Side-chain changes in a minibinder modelled against riboflavin kinase

The surface that the binder covers on riboflavin kinase from Chlorarachniophyceae combines strands, loops and a helix. The strands contribute residues such as V48, A65, T80, E82 and Y84. One loop runs from N71 to K77, another includes L24 and L25, and a third, from Q109 to G114, leads into the helix bearing L115, K119, I122 and D125. All structures and binding outcomes described here come from computation, with no experimental measurement.

The target sequence, which may be one domain of the enzyme, is: MKALESCVCLKGKVVKGFQRGSKLLGWPTANLDPKAFENKIDHLDQGVYFGLAKIATHEKVFKTALSVGWNPHFKNKEKTVEAYLVNEFKEDFYGVEMRLMIVGHVRPQIPFDGLESLKKAIQGDVDATVQVLELQKYAKLYTDDFFSDSTAKSQL

The 94-residue starting binder is: QKKKKLNLNYFPLSILEDQADFFLALAKGEEVDEEELEEIEDQMLGMMENQGMSGDDLLDVFRQYVEMVYDEDDAKDQAKAFKKVLDKVVKANQ

Here is the predicted structure of the unmutated complex.
């Protein structure tokens, strides 16, 4: 696993499919609206990354495994970002704003025998993400200004 | 069973989940969005043309997914509906 030379910071909405993976994986996932990419991920290879995410409905910064893939549309190849936030969420978050910091690379894309093998690999990626983001060298990222709300808080 | 290896990281898992939801509704006789059907047909064609997957590969992946996530009866109905639409896409593009 290898840190990026600089973190990639994306801000955008969780689009249809926040629950899409929860049935297979046992926890929710979030697809990031491609408008958030702003060409910031053009240099990232397809694969699995580790990072941190904050969603507008929660104060916590979550450890996050994510995949960078591509859209199989007939004539267009657009990248996709599907994030697996490490937390037990009670509610679906369609339309929720997310701030995603991509910190490092877990692995390239690899072939699998089937979906069960893929599920096990994703569980391993999540475990590795949790472990690596406990390292002291990443501690300051949890309080990075990227996760701060620029709007003054209400007195309520 | 002899299953060939597939590079599933090229295809977002959320697409399988959307297709499964759609085909469950279709199999139960619910009215479905024709624009969503067209999008699914485009996804099928794109996987075959851009990812080198055969129609059999697509069906195998979809069947694996629904068999892992849904009850046996629902999974069988979803796979049958998926196959009918897939066969139409394959014929239309011969």

This design, for which the model finds no reliable placement on the target, is the initial baseline. Each candidate adds mutations to the baseline and replaces it only if predicted to be better. Mutated residues always belong to the binder.

The first candidate, L13→M + E49→D + Y70→M, gives about the same predicted affinity as the baseline. It exchanges one hydrophobic side chain for another in helix 1, shortens an acid in helix 2 and removes an aromatic ring from a loop. The binder's position remains uncertain, so no contacts can be assigned and the mutations are dropped.

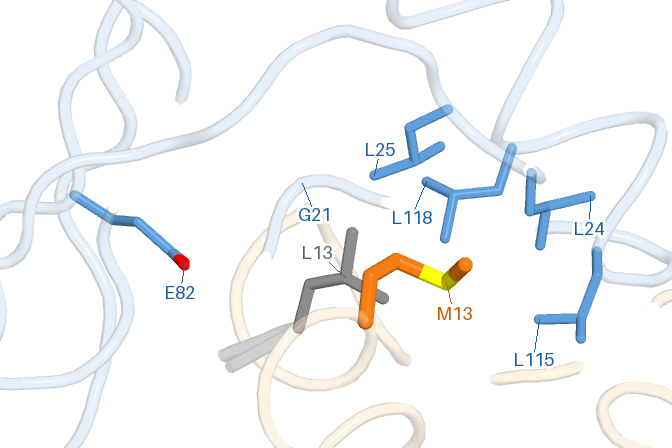
Binder L13→M near target L24, L25 and L115, with the old side chain gray, the new one orange and target residues blue. The close-ups each come from a single predicted structure, whose polar contacts are dashed; the description keeps to bonds found in a majority of the models.

Carrying L6→I + E36→M, the binder is expected to attach about as firmly as before. Isoleucine moves a branch point in the N-terminal loop while keeping its hydrophobic character, and methionine removes a charge from helix 2. Neither the old nor the new design docks convincingly, and the baseline stays.

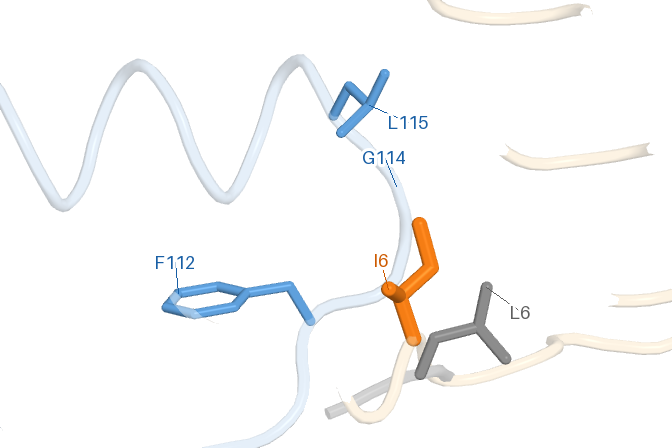
Binder L6→I with target F112, G114 and L115.

When Q64→F + Y65→E is applied, predicted binding weakens. These neighbours in helix 3 trade character, with a ring arriving at 64 and a charge replacing the ring at 65. Without a dependable complex, the loss cannot be traced to a contact, and the pair is discarded.

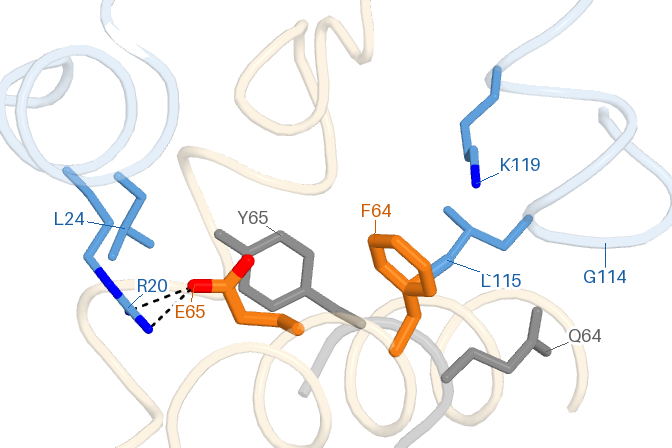
Binder Q64→F + Y65→E with target L24, L115 and K119.

The model estimates that L8→A + E17→T diminishes binding. Alanine removes hydrophobic bulk from the N-terminal loop, and threonine is less suited to helix 1 than glutamate. Either could matter, but the binder is still not reliably placed. Both original residues stay.

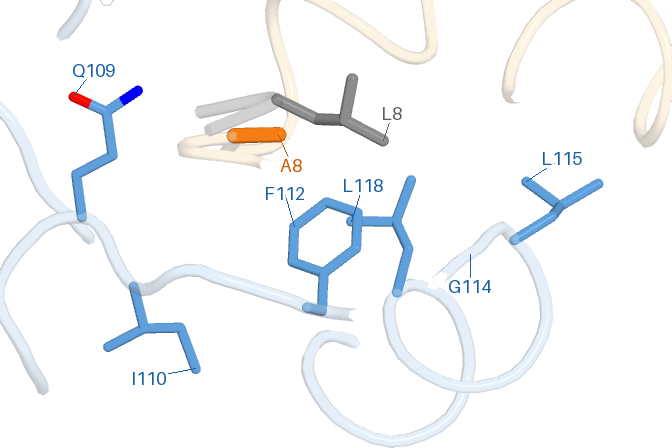
Binder L8→A with target F112, G114 and L118.

For K3→Q + N9→L, predicted affinity is roughly level with the baseline. The N-terminal loop loses a positive charge and gains a hydrophobic side chain, yet no clear binding arrangement emerges and neither mutation is kept.

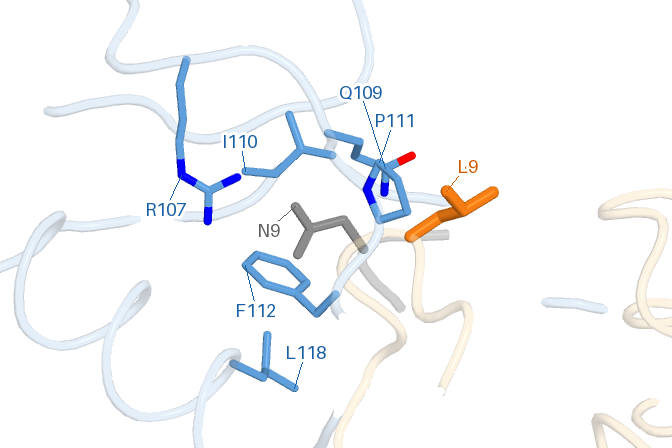
Binder N9→L with target R107, Q109 and I110.

With N9→Y + L16→N, the binder is predicted to attach less firmly. A large ring enters the loop, while helix 1 exchanges a leucine for a polar residue that tends to disfavour helices. The docking is too uncertain to separate these effects, and the candidate is set aside.

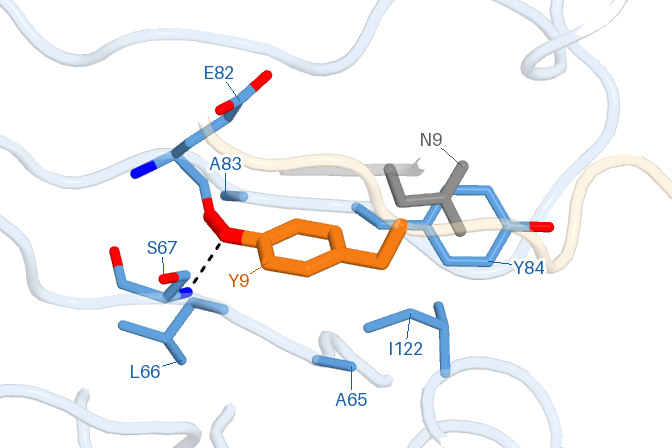
Binder N9→Y with target A65, Y84 and I122, the old binder superimposed on the new pose.

Once E17→Q + Q64→E is introduced, modelled binding is essentially unchanged. In effect, a negative charge moves from helix 1 to helix 3 with little change in shape. The complex remains unresolved, and the starting design is still the baseline.

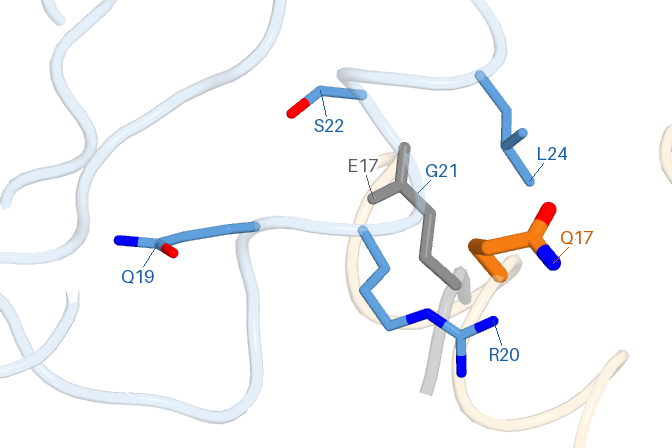
Binder E17→Q with target Q19, R20 and S22.

The model estimates that L6→F + F11→M improves binding, and the binder now has a well-defined position. In the N-terminal loop, its F6 forms a main-chain hydrogen bond with the main chain of target F112. In helix 1, its M11 rests against target T80 and makes a hydrogen bond involving backbone with target E82. A flexible methionine may fit this partly polar strand surface more easily than a rigid ring. The bond at position 6 needs no particular side chain, so it does not itself explain a preference for phenylalanine. Both mutations enter the baseline, with the credit undivided.

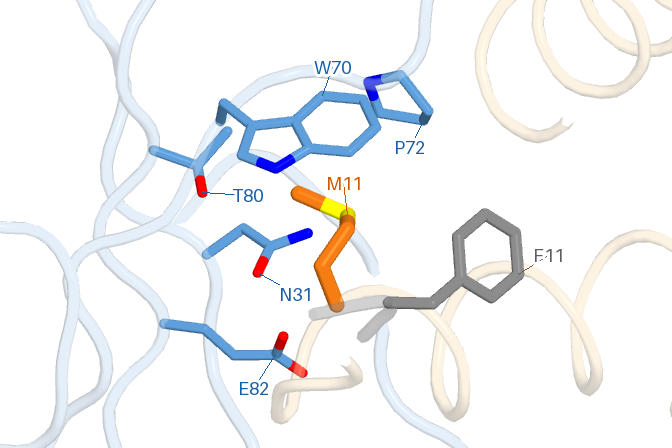
Binder F11→M with target P72, T80 and E82, the old binder superimposed on the new pose.

The variant F6→V + G46→S shows a loss of predicted affinity. In the baseline, F6 and the helix 2 residue G46 make main-chain hydrogen bonds to target F112 and P72 respectively, whereas the variant can no longer be placed with confidence. Valine may alter the loop's preferred shape, or serine may obstruct the close approach that glycine allows. The baseline is retained.

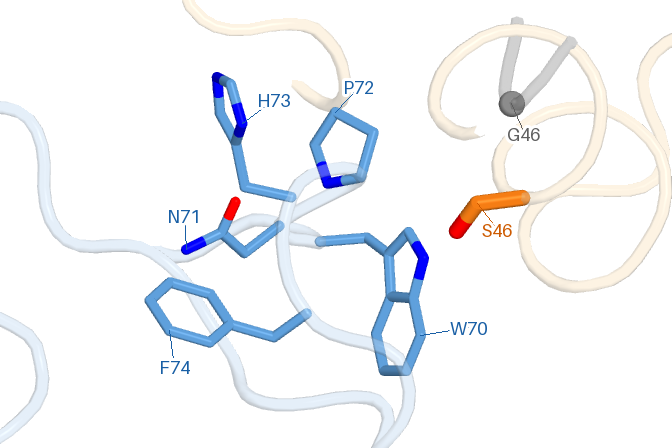
Binder G46→S with target N71, P72 and H73.

Carrying N7→H + Q64→E, the binder is expected to hold about equally well. Its N7 lies against target Q109 and P111, with a backbone hydrogen bond to Q109, while histidine only grazes P111. Conversely, binder Q64 merely brushes target G114 and L115, but glutamate packs against L115 and hydrogen bonds to its backbone. An acid suits the exposed amides at the start of a helix, so this gain may offset the loss at position 7. Neither mutation is carried forward.

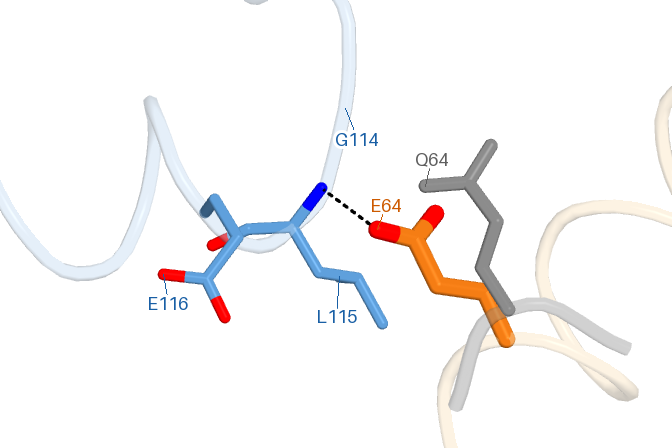
Binder Q64→E with target G114, L115 and E116.

When G46→L + Q64→H is applied, predicted binding weakens sharply. The defined complex disappears, along with binder G46's bond to target P72 and the light contact of Q64 near target L115. Both serine and the bulkier leucine at 46 have now accompanied losses, which suggests little room beside the target loop, although each came with another mutation. The candidate is rejected.

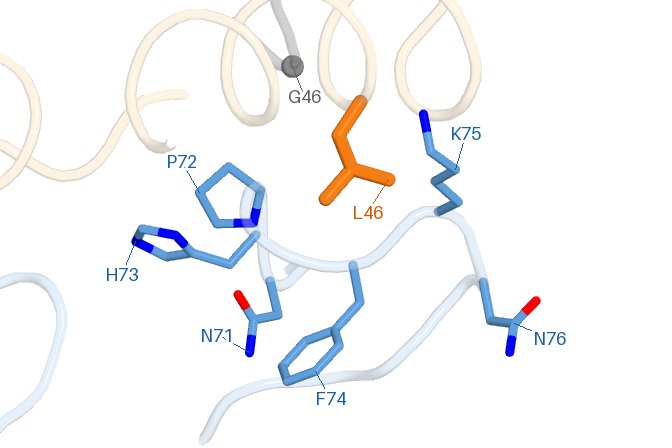
Binder G46→L with target P72, H73 and F74.

The model estimates that N7→F + M11→R + Q51→M strengthens binding. Binder F7 gives up the hydrogen bond to target Q109 but spreads its ring over Q109, I110 and P111, a largely nonpolar stretch. Where M11 lay on target T80, R11 reaches target N31, P72 and E82 and forms a salt bridge with E82. Arginine plausibly suits this spot because it combines a long aliphatic stem with a charge complementary to the acid. In helix 2, M51 trades faint contacts with target W70 and Q109 for an equally faint one with P72. Elsewhere, binder F6 now packs against target F112 and binder Y10 against target V48 and A65, while binder L13 leaves target L25. The three mutations, whose contributions cannot be separated, become part of the baseline.

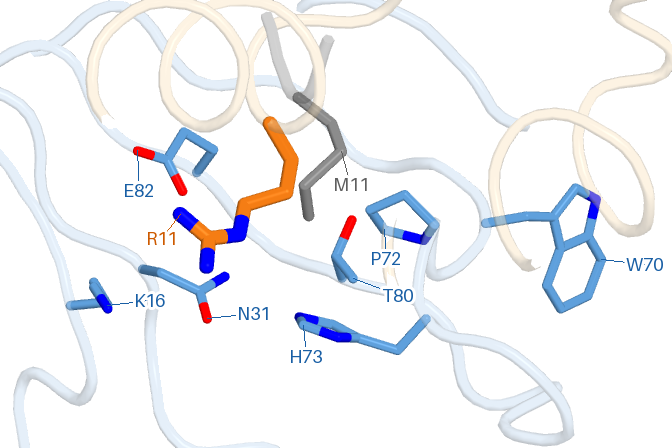
Binder M11→R with target N31, P72 and E82.

For F6→A + V61→Q, the outcome is a large loss of predicted affinity. Binder F6 and the helix 3 residue V61 both lie against target F112 in the baseline, and F6 also bonds to its backbone. Shrinking one and making the other polar probably strips the hydrophobic cover from that ring, and no trustworthy placement survives. Both mutations are discarded.

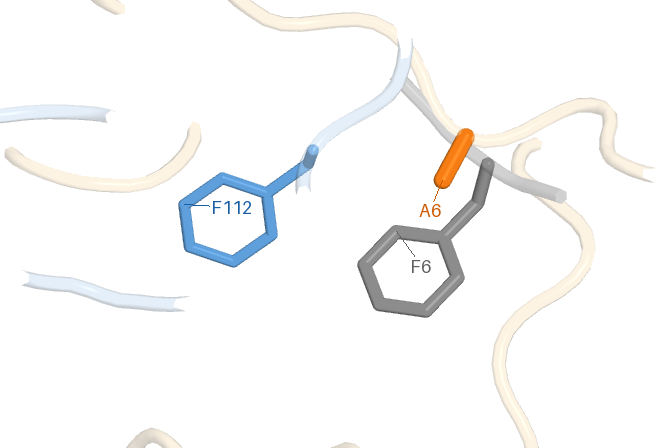
Binder F6→A with target F112.

With P12→V + L26→A, the binder is predicted to attach much more firmly. Both positions are in helix 1. Binder P12 has no persistent contact and V12 only skims target P72, while position 26 has no lasting contact in either form. The larger changes are elsewhere: binder K3 settles against target D113, and binder K5 against target P111 and F112. Meanwhile binder F6, L8 and R11 lose their packing against target F112, L118 and N31 respectively. The mutated residues' own contacts do not explain so large a gain. Removing proline's backbone constraint, or repacking the binder around position 26, may reposition the N-terminal segment. This candidate becomes the baseline.

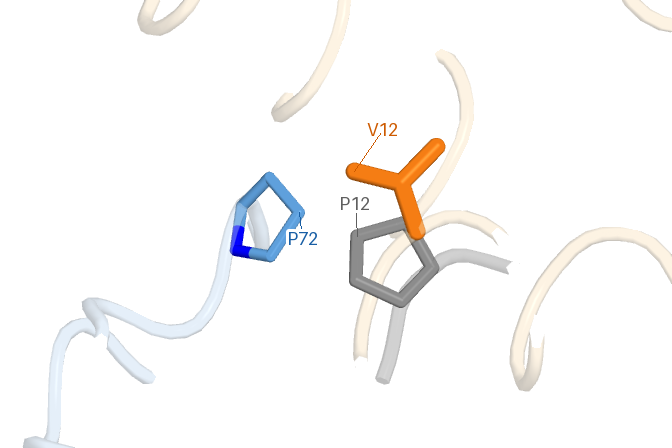
Binder P12→V with target P72.

When K4→R + Y65→E is applied, modelled binding weakens greatly. In the N-terminal loop, arginine and lysine make the same marginal contact with target F112 and D113. In helix 3, however, Y65 lies against target L24 and L115, whereas glutamate only grazes L115. Binder K3, L13 and L16 also lose their packing against target D113, L24 and L115 respectively, although binder L8 regains target L118. Putting a charge beside two leucines is the likelier cause of the loss, and the baseline stands.

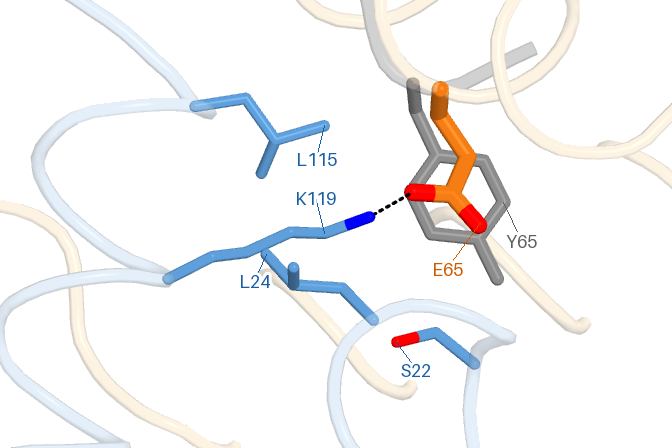
Binder Y65→E with target S22, L24, L115 and K119.

The model estimates that Y65→E + A81→L reduces binding. Position 81, in helix 4, has no sustained contact with the target before or after. Here binder E65 keeps target L115 and forms a salt bridge with target K119, but again lacks tyrosine's contact with L24. Binder L13 gains contact with K119, while binder R11, Q64 and M68 lose packing against target T80, L115 and L24 respectively. The salt bridge apparently cannot repay the lost packing, so the pair is not adopted.

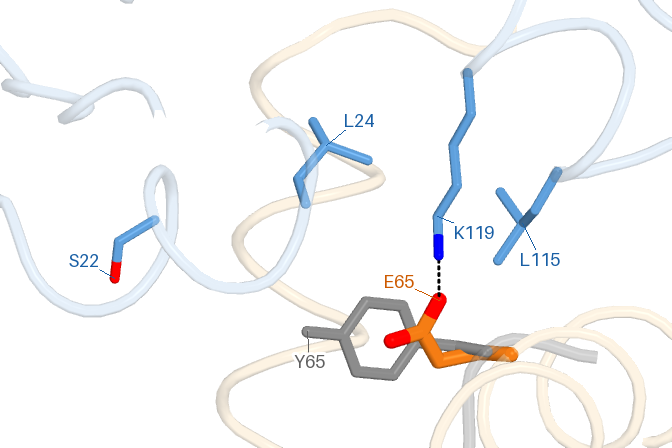
Binder Y65→E beside target L24, L115 and K119.

The variant E49→K + Y65→E shows a loss of predicted affinity. Binder position 49, in helix 2, rests against target F74 with either charge. Binder E65 again contacts target L115 and K119 at the expense of L24. Binder N9 gains a hydrogen bond to the backbone of target W70, and binder R11 packs against target N31 and P72. Against this, binder L13 leaves target L24, binder M51 leaves target P72, and binder E39 loses its hydrogen bond to target H73. Although Y65→E is never tested alone, every candidate containing it fares worse, which suggests a need for the ring. The baseline is unchanged.

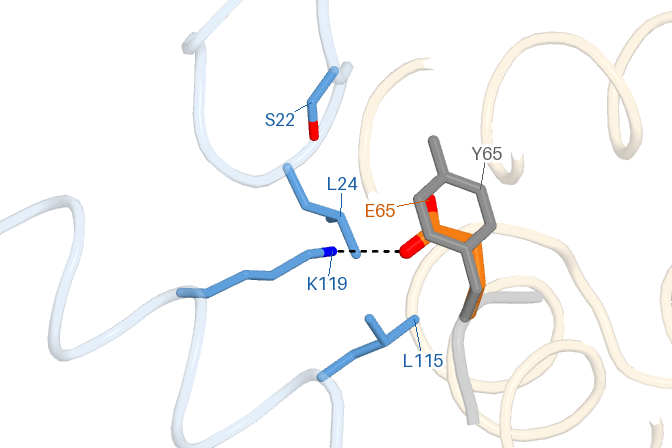
Binder Y65→E shown among target S22, L24, L115 and K119.

The best design overall is therefore the candidate that introduced P12→V + L26→A. Relative to the start it carries L6→F + N7→F + F11→R + P12→V + L26→A + Q51→M. It is predicted to bind far better, with a confidently modelled interface.

Its sequence is: QKKKKFFLNYRVLSILEDQADFFLAAAKGEEVDEEELEEIEDQMLGMMENMGMSGDDLLDVFRQYVEMVYDEDDAKDQAKAFKKVLDKVVKANQ

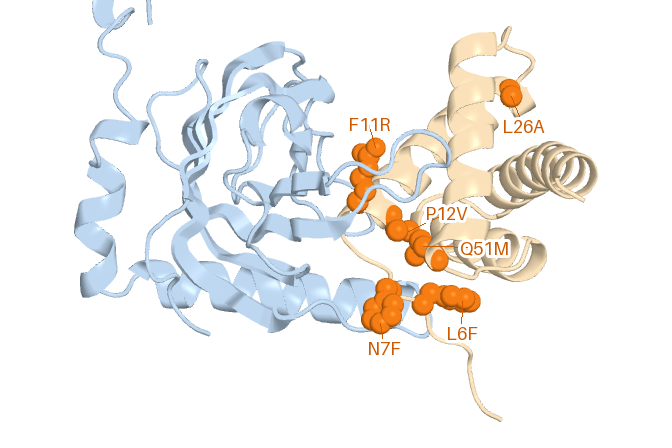
The whole final complex, with the target pale blue, the binder pale orange and side chains that differ from the start as orange spheres.

The predictions favour a binder that lays its N-terminal segment along the target's Q109 to G114 loop, with phenylalanines at binder positions 6 and 7. The first supplies a main-chain bond to target F112, and the second covers target Q109, I110 and P111. In helix 1, binder Y10 sits among target strand residues including V48, A65 and Y84 and hydrogen bonds to target D125, although no mutation tests it. A long, positive side chain at binder position 11 complements target E82. Valine at 12 and alanine at 26 are favoured as a pair, probably for indirect reasons.

The target's L24 and L115 appear to want hydrophobic or aromatic partners, supplied by binder L13, L16, V61, Y65, M68 and V69. Along the target's P72 to K75 loop, the model places binder E38 and D42 in salt bridges with K75, and glycine appears the safest choice at binder position 46. Since all mutations were made in combination, the cautions are inferences: the predictions argue against adding a side chain at 46, shrinking F6, making V61 polar, or giving up the ring at 65 for an acid, even one that reaches target K119.